The target was the large ribosomal subunit protein bL28.

Target sequence: MSRVCEITGKSPMTGNNVSHSQRHTKRRFLPNLQEKSMFSETLNRMVSLRLSTNAMRTIDKFGGFDAFMLNVKNRNTETFSTAAKRLRKLVIKKSSEEN

Starting antibody Fv: VH: EVQLVQSGAEVKKPGSSVKVSCKASGGTLSGHAVSWVRQAPGQGLEWMGGIYVGVGKANYAQKFQGRVTITADESTSTAYMELSSLRSEDTAVYYCARHAYGSYTYLDSWGQGTLVTVSS VL: NFMLTQPHSVSESPGKTVTISCTRSSGSIRSGYVYWYQQRPGSAPTTVIYRNDKRPSGVPDRFSGSIDSSSNSASLTISGLKTEDEADYYCQSSPRSRLFLVFGGGTKLTVL

Modelled complex:
């Protein structure tokens, strides 16, 4: 079973450099994964994704989940999980229904 | 609780520009948008524009497009609104308001307002 | 885009109930959330209703919001009116998925 960030596709084991084995010298650049619940105004419900700290900062930089999903470039969605891609399609679809 | 503190009142001549600042204290602008809303004497609230602070992407009401510039500095938790080519009808109180975290619709905090008077 | 239309003024006696309407000109009122703000003279607005019908902490439960799809409108209802409720009230909504706010023209509530 693989635990990966649903936005970046990275896992605790992906891209590891040779690390110091001693516990007190742990200097890891790998993301800490958290299950993050976010309210989507566009979908009118809570959505939940497993996210690294870096992915959470990126979503914040865009101004939240909805703004992120609408404004992220298509080429940058290649690393999204199946669930994240599905949520993006739903946000885009729902945003266009106002027409 | 977050407080939005705006720059002080200004008196301007027609044709000049004004830049109003809005600083968040007791809180952050990370993950928030900021809107600018004005109110002429005896009139209602009028949205001018807003900005996603992190990426610096601004949207403007059509009426102000070309005259208003909204910017933000996430590191200082400060948003700015600059209105150029001032006219007497631009005399108003200018409010900044912070959107709730991750929201493009909900204003959860308002600044105290900045009176801008445009007179010849 | 759309407009939000409110009555210019409403009045009612202390202890009674008043309803302030907010009608959307085009597209469905349900396409975006509706917010209500109270503004006293000389003060910044404060939120009394968010996301159609929810109250922020500290807002009395005599303030309520509702949506009516058939009339394409939102309503703010204030029961048990108090003299301190005398203020201007604004509705606000947004198009879906855009950082863009539309305010109603405002309603002056007089408590006689």
């Amino acid at each position: 079973m693989s635990r990966v960030c649903e936005i970046t596709g990275k896992s605790p084991m992906t891209g590891n450099n040779v690390s110091h084995s001693q516990r007190h010298t742990k200097r890891r650049f790998l993301p800490n994964l958290q299950e993050k619940s976010m309210f989507s105004e566009t979908l009118n419900r809570m959505v939940s994704l497993r996210l690294s700290t870096n992915a959470m900062r990126t979503i914040d930089k865009f101004g939240g989940f909805d703004a992120f999903m609408l404004n992220v470039k298509n080429r940058n969605t290649e690393t999204f999980s199946t669930a994240a891609k599905r949520l993006r399609k739903l946000v885009i679809k729902k945003s266009s229904e106002e027409n | 609780e977050v407080q939005l503190v705006q720059s002080g009142a200004e008196v301007k001549k027609p044709g000049s520009s004004v830049k109003v600042s809005c600083k968040a204290s007791g809180g952050t602008l990370s993950g928030h948008a900021v809107s600018w809303v004005r109110q002429a004497p005896g009139q209602g609230l009028e949205w001018m524009g807003g900005i996603y602070v992190g990426v610096g992407k601004a949207n403007y009401a059509q009426k102000f497009q070309g005259r208003v510039t909204i910017t933000a500095d996430e590191s200082t938790s400060t948003a700015y609104m600059e209105l150029s080519s001032l006219r007497s009808e631009d005399t108003a109180v200018y409010y900044c308001a912070r959107h709730a975290y991750g929201s493009y619709t909900y204003l959860d905090s308002w600044g105290q307002g900045t009176l801008v008077t445009v007179s010849s | 885009n759309f407009m939000l239309t409110q009555p210019h003024s409403v009045s009612e006696s202390p202890g009674k109930t008043v309803t302030i309407s907010c009608t959307r000109s085009s597209g469905s009122i349900r396409s975006g959330y509706v917010y209500w703000y109270q503004q006293r003279p000389g003060s910044a607005p404060t939120t009394v209703i968010y996301r159609n019908d929810k109250r922020p902490s500290g807002v009395p439960d005599r303030f309520s919001g509702s949506i009516d799809s058939s009339s394409n409108s939102a309503s703010l209802t204030i029961s048990g009116l108090k003299t301190e409720d005398e203020a201007d009230y604004y509705c606000q909504s947004s198009p879906r998925s855009r950082l863009f706010l539309v305010f109603g023209g405002g309603t002056k509530l007089t408590v006689l």

None of these antibodies was made or tested; all structures and binding effects are computed predictions.

## Mutant 1

The light chain received Y33V and Y35R (numbering is sequential along each chain). Y33 had rested against target F39, E41 and N44 and hydrogen-bonded to N44, while Y35 had grazed target E41. After these mutations, the predicted affinity was far lower than that of the parent sequence, which was kept. No reliable pose emerged, perhaps because valine could not cover the same surface as an aromatic ring, although the arginine may have contributed.

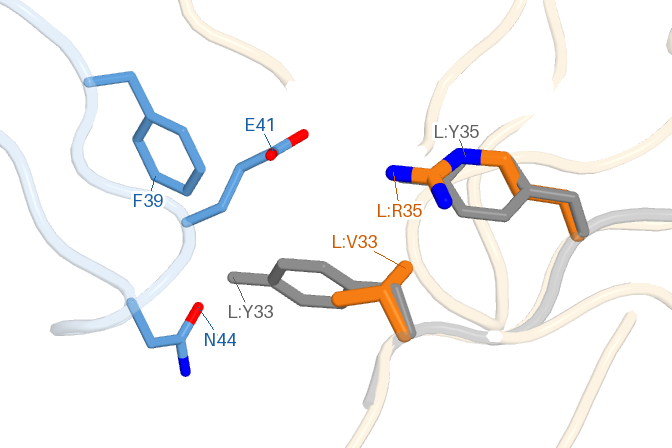
Light-chain Y33V and Y35R overlaid on the parent pose near target F39, E41 and N44, with old side chains gray, new ones orange and target residues blue. Throughout, dashed lines are the polar contacts of just the one model drawn; the description keeps to bonds found in a majority of the models.

## Mutant 2

Heavy-chain G31N and T105M replaced a glycine that brushed target D60 and G63 and a threonine that hydrogen-bonded to target E41. Once both were made, the antibody was expected to grip more loosely than the parent sequence. N31 lay against target D60, but M105 found no stable partner, and heavy-chain Y104 also lost its hold on E41. Removing a hydroxyl suited to that carboxylate probably outweighed the gains.

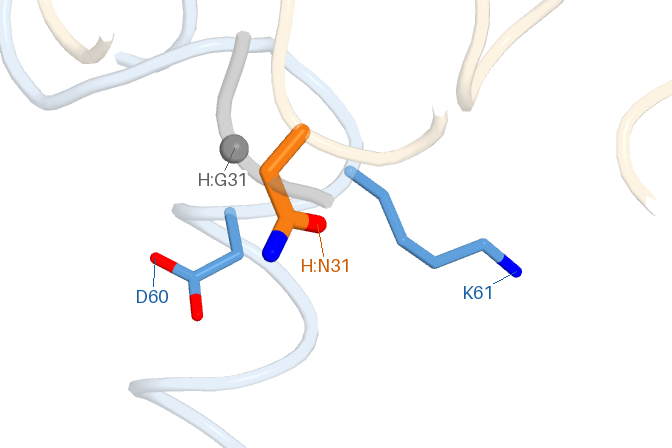
Heavy-chain G31N beside target D60 and K61.

## Mutant 3

The heavy chain received K57Y and Y104A. K57 had hydrogen-bonded to target N71; Y104 had contacted target E41 and D66, with hydrogen bonds to E41 and T42. The computed effect on binding was strongly unfavorable. The antibody could not be placed with confidence, so the cost of shortening one side chain could not be separated from that of enlarging the other.

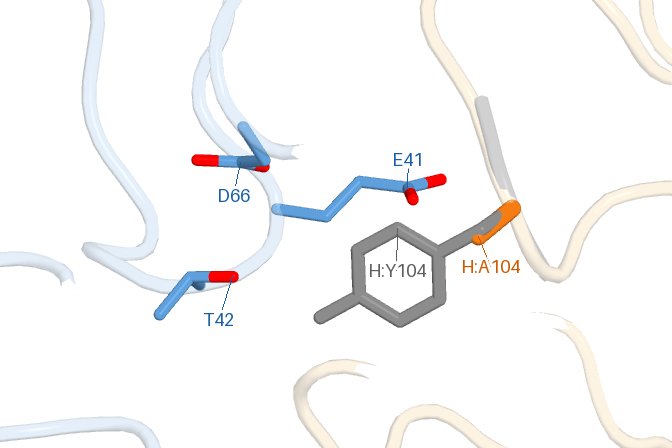
Heavy-chain Y104A overlaid on the parent pose near target E41, T42 and D66.

## Mutant 4

Heavy-chain Y52G and G54R replaced a ring lying on target G63 and A67 and a glycine just reaching target K61. Predicted affinity fell sharply, and no dependable complex was obtained. Plausibly, losing the ring left a gap, or the arginine was crowded and repelled by K61.

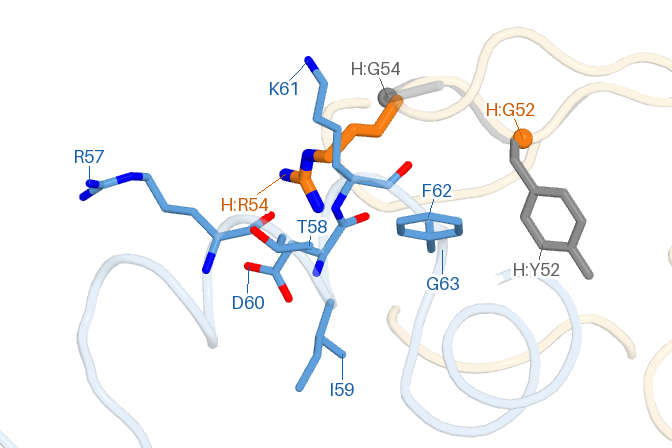
Heavy-chain Y52G and G54R overlaid on the parent pose near target R57 through G63.

## Mutant 5

Heavy-chain Y104L was paired with light-chain Y33N. The first tyrosine had engaged target E41, T42 and D66, and the second target F39, E41 and N44. The modelled grip was much looser than that of the parent sequence. The pose was uncertain, possibly because both rings flanking E41 had been removed together.

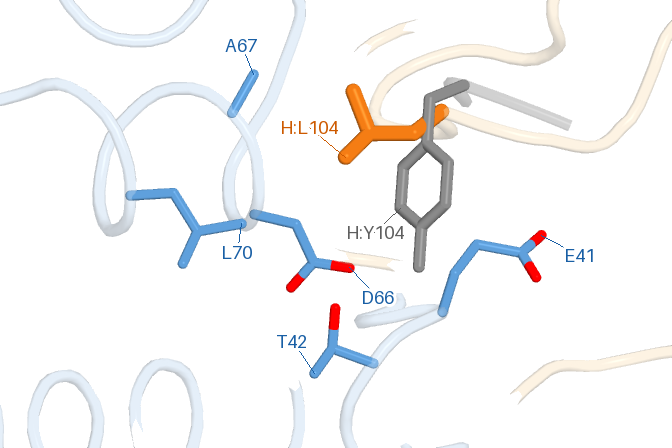
Heavy-chain Y104L with target E41, T42, D66, A67 and L70.

## Mutant 6

The heavy chain received V55I and K57L. V55 had lain against target K61 and F62, sharing a backbone hydrogen bond with K61, and K57 had bonded to target N71. The predicted effect on binding was favorable, and this mutant became the parent sequence. I55 kept the valine's contacts, L57 only skimmed N71, and light-chain S97 reached target L70. More nonpolar surface, or less positive charge near K61, may have suited this helical patch.

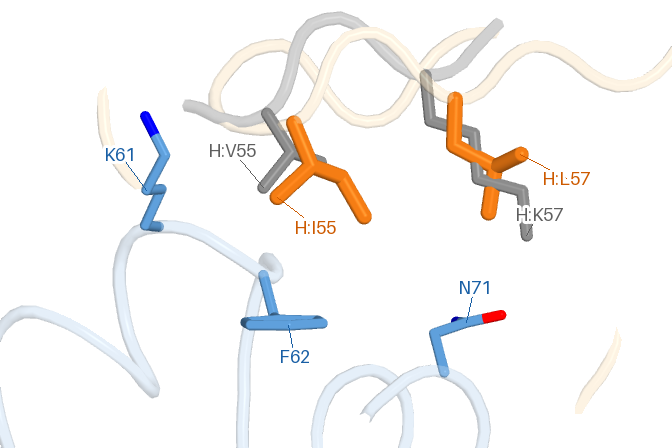
Heavy-chain V55I and K57L with target K61, F62 and N71.

## Mutant 7

Heavy-chain Y104K replaced the tyrosine at target E41, T42 and D66, and light-chain G27S replaced a glycine whose backbone bonded to that of target N99. After these mutations, the computed affinity was far lower. No trustworthy pose was available to explain why; placing lysine near acidic residues had not been enough.

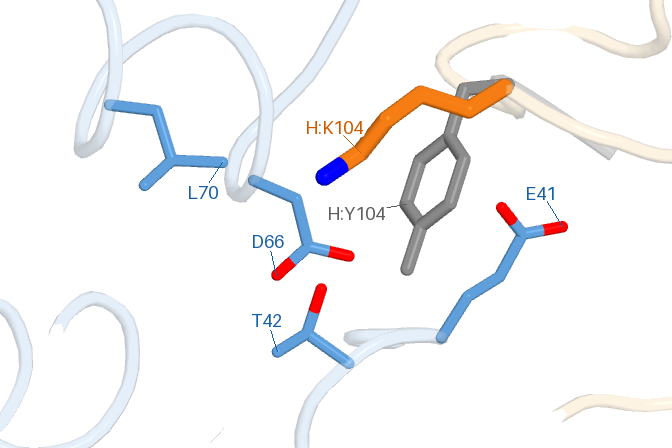
Heavy-chain Y104K overlaid on the parent pose near target E41, T42, D66 and L70.

## Mutant 8

Heavy-chain Y104Q was combined with light-chain P95L. The tyrosine had touched target E41, T42 and D66, whereas the proline had no consistent contact. The antibody was now predicted to hold the target more tightly, and both mutations entered the parent sequence. Q104 preserved the backbone hydrogen bond to E41 and leaned on target A67. Light-chain L95 met target E98, and nearby S97 gained a backbone hydrogen bond to it. Replacing proline may have let this loop adjust, but neither mutation was tested alone.

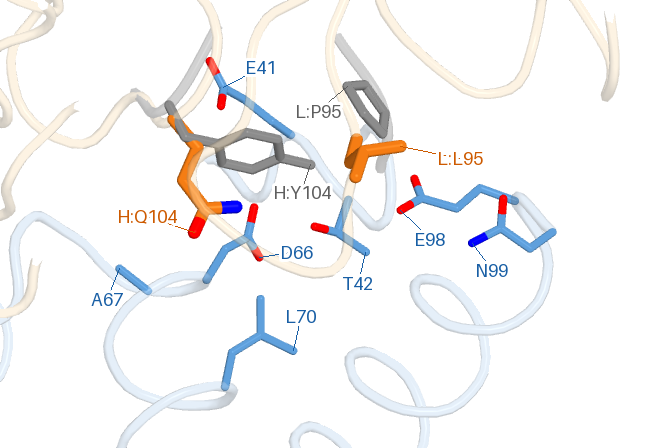
Heavy-chain Y104Q and light-chain P95L with target E41, T42, D66, A67 and E98.

## Mutant 9

Heavy-chain Q104L altered the residue at target E41 and A67, while light-chain F100Y altered one with no lasting target contact. The modelled effect on binding was unfavorable. L104 reproduced the glutamine's contacts, Y100 remained unengaged, and heavy-chain Y52 gained a hydrogen bond to target N71, so the contacts did not explain the decline.

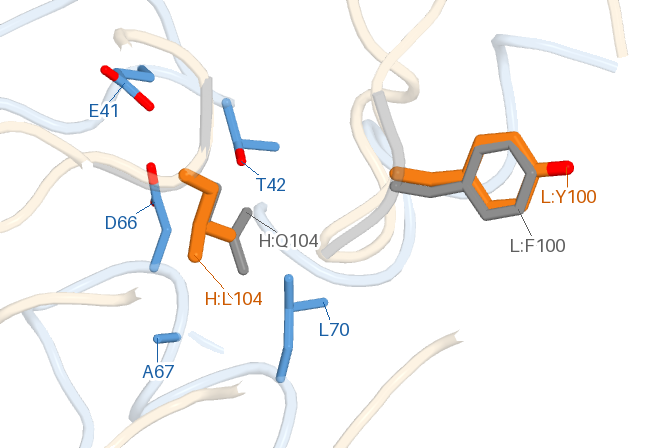
Heavy-chain Q104L and light-chain F100Y with target E41, T42, D66, A67 and L70.

## Mutant 10

The light chain received S31Y and Y33F. S31 had only grazed target E98; Y33 had covered target F39, E41 and N44 and hydrogen-bonded to N44. Predicted affinity rose, and both mutations were carried forward. Y31 spread over target E97 and E98, while F33 kept the ring contacts without the hydrogen bond. The broader surface at position 31 probably helped, and the hydroxyl at 33 appeared dispensable.

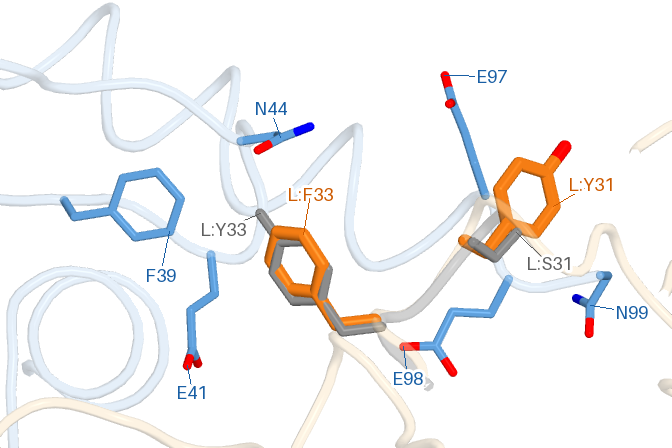
Light-chain S31Y and Y33F with target F39, E41, N44, E97 and E98.

## Mutant 11

Heavy-chain G54Y accompanied light-chain F33N. The glycine had made a backbone hydrogen bond to target K61, and the phenylalanine had covered target F39, E41 and N44. With both replaced, the expected grip was far weaker than that of the parent sequence. Light-chain N33 held none of the ring's contacts. Heavy-chain Y54 settled on target K61 and F62, while its neighbor I55 lost K61. The missing ring and the rearranged loop contacts may both have been costly.

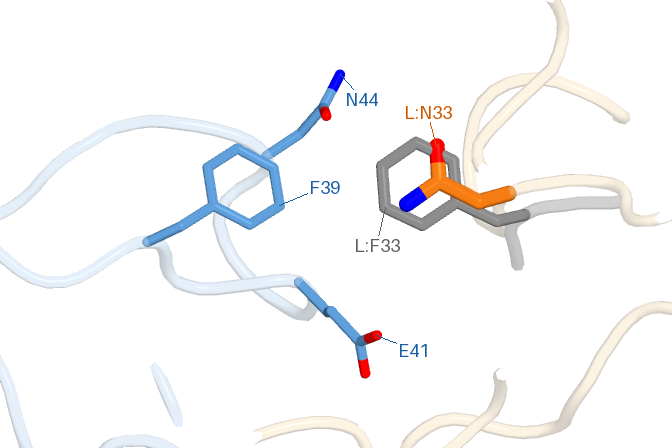
Light-chain F33N beside target F39, E41 and N44.

## Mutant 12

Light-chain Y31R and F33N replaced one ring on target E97 and E98 and another on target F39, E41 and N44. The predicted effect was unfavorable. R31 stayed against E97 and E98 and hydrogen-bonded to their backbone, but N33 again made no stable contact. The new bonds apparently could not compensate for the lost aromatic packing.

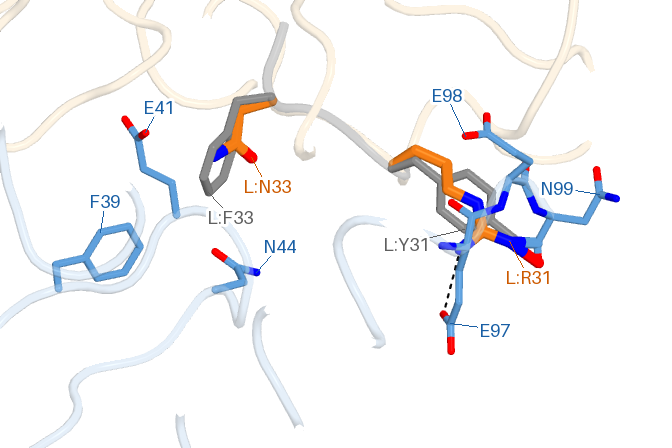
Light-chain Y31R and F33N with target F39, E41, N44, E97 and E98.

## Mutant 13

The light chain received F33Y and L95G. F33 had rested on target F39, E41 and N44, and L95 on target E98. Afterward, the computed affinity was much lower. Y33 recovered the hydrogen bond to N44, but G95 hardly reached E98, and light-chain R96 lost its contact with target T42 and its hydrogen bonds to target K94 and S95. Glycine may have made the loop too flexible to position the arginine.

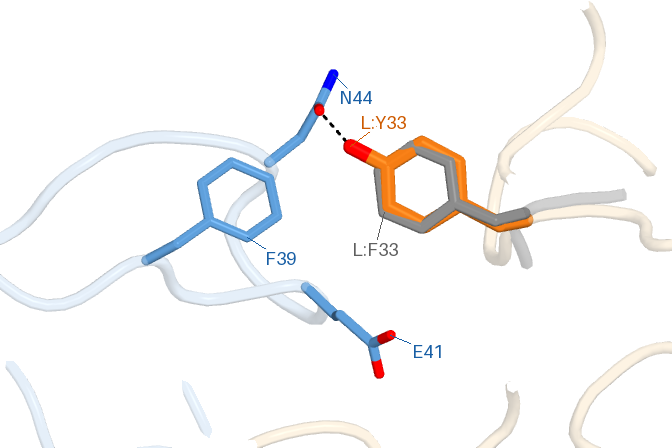
Light-chain F33Y beside target F39, E41 and N44.

## Mutant 14

Light-chain F33Y, at the same target patch, was next paired with light-chain S97A, replacing a serine with a backbone hydrogen bond to target E98. The antibody was predicted to grip more loosely than the parent sequence. A97 met target T42 and S95, Y33 bonded to target N44, and light-chain R96 gained a salt bridge to target E97. However, light-chain Y31 lost E97, light-chain L95 lost E98, and R96 lost its bond to target K94 and sat near that residue's positive charge. These disturbances likely outweighed the new bonds.

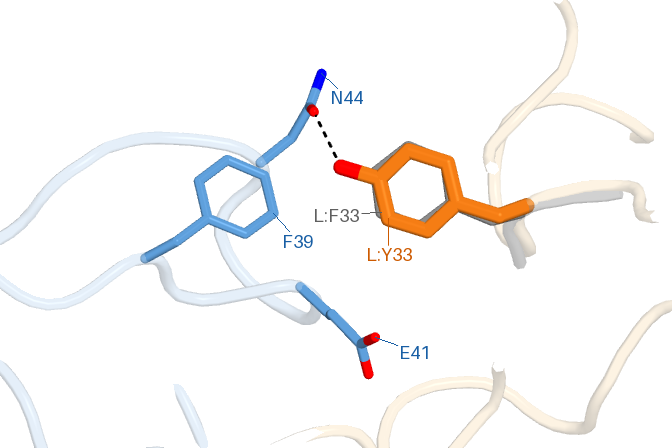
Light-chain F33Y with target F39, E41 and N44.

## Mutant 15

Heavy-chain I55V shortened the side chain on target K61 and F62, and heavy-chain Q104F replaced the glutamine at target E41 and A67. The computed effect on binding was unfavorable. V55 kept both partners and added a backbone hydrogen bond to K61. F104 lay against target D66, A67 and L70 but lacked the bond to E41, suggesting that extra packing here was a poor exchange.

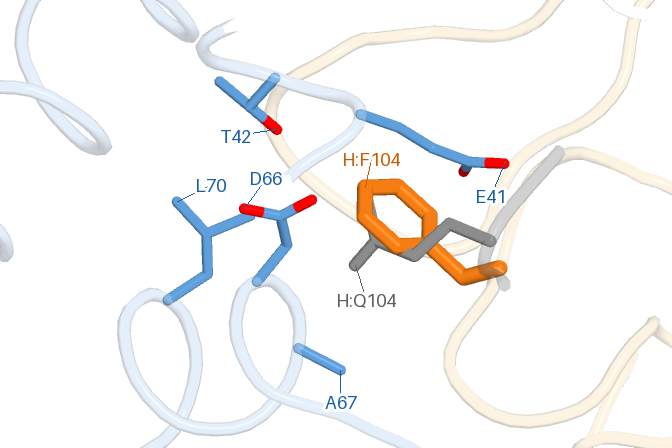
Heavy-chain Q104F with target E41, T42, D66, A67 and L70.

## Mutant 16

Heavy-chain Y106L was combined with light-chain R96E. Y106 had only brushed target E41, whereas R96 had lain along target T42, K94 and S95, with backbone-mediated hydrogen bonds to K94, S95 and E98. Predicted affinity dropped steeply. Of those partners E96 kept only E98, and its charge sat near target E41, D66 and E98. Repulsion and lost contacts were the likely causes.

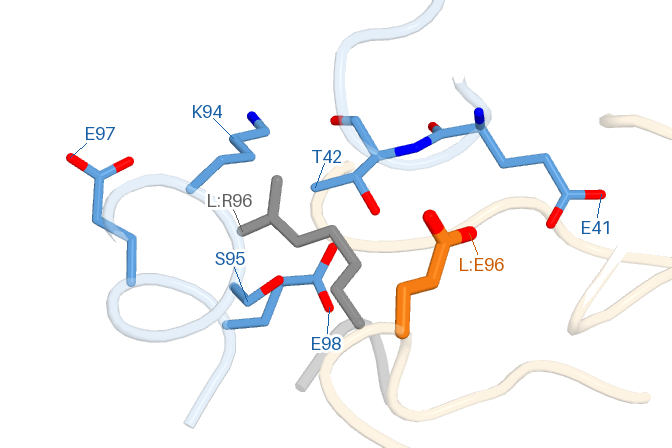
Light-chain R96E among target E41, T42, K94, S95, E97 and E98.

## Mutant 17

The heavy chain received Y101K and G102L. Y101 had hydrogen-bonded to target D60, and G102 had lightly touched target G63 and G64. Once these were made, the modelled grip was far looser than that of the parent sequence. K101 scarcely reached D60 despite its opposite charge, and L102 pressed against G64. The lost hydrogen bond, or bulk where the backbones approached closely, may have been responsible.

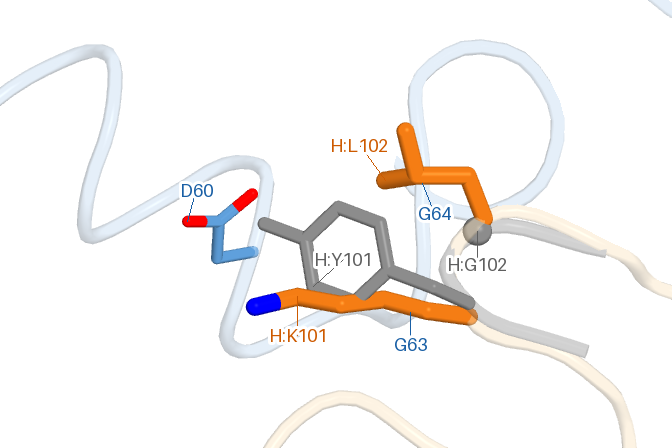
Heavy-chain Y101K and G102L with target D60, G63 and G64.

## The final design

Mutant 10 was the best design, with far stronger predicted binding than the starting antibody and a confidently modelled interface. It carried heavy-chain V55I, K57L and Y104Q and light-chain S31Y, Y33F and P95L.

Final sequence: VH: EVQLVQSGAEVKKPGSSVKVSCKASGGTLSGHAVSWVRQAPGQGLEWMGGIYVGIGLANYAQKFQGRVTITADESTSTAYMELSSLRSEDTAVYYCARHAYGSQTYLDSWGQGTLVTVSS VL: NFMLTQPHSVSESPGKTVTISCTRSSGSIRYGFVYWYQQRPGSAPTTVIYRNDKRPSGVPDRFSGSIDSSSNSASLTISGLKTEDEADYYCQSSLRSRLFLVFGGGTKLTVL

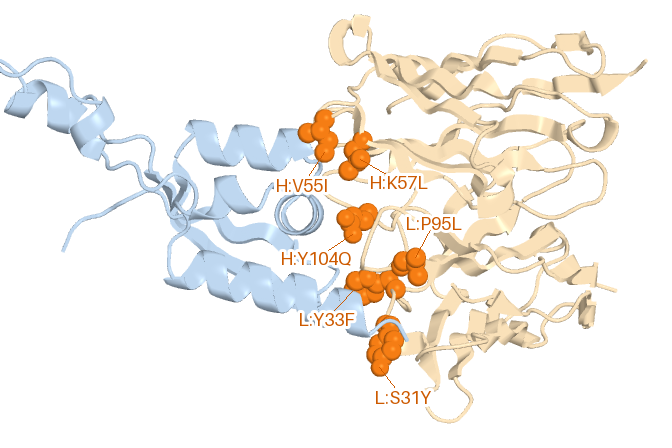
The final complex, with the target pale blue, the antibody pale orange and side chains that differ from the start as orange spheres.

Because mutations came in pairs, preferences at single positions remain inferences. On the heavy chain, the predictions favored hydroxyls facing acidic target residues: S103 and T105 at E41, and Y101 at D60. They favored glutamine at 104, a ring at 52 on target A67, and aliphatic side chains at 55 and 57 against target K61, F62 and N71.

On the light chain, they favored an aromatic residue at 33, preferably phenylalanine, on target F39, E41 and N44. Y31, L95, R96 and S97 held the target's C-terminal stretch from K94 to E98 through packing and backbone hydrogen bonds.

The predictions disfavored small residues at light-chain 33, glycine at light-chain 95, negative charge at light-chain 96, and bulk in place of heavy-chain G54 or G102. A new hydrogen bond or salt bridge generally did not raise predicted affinity when established packing was lost.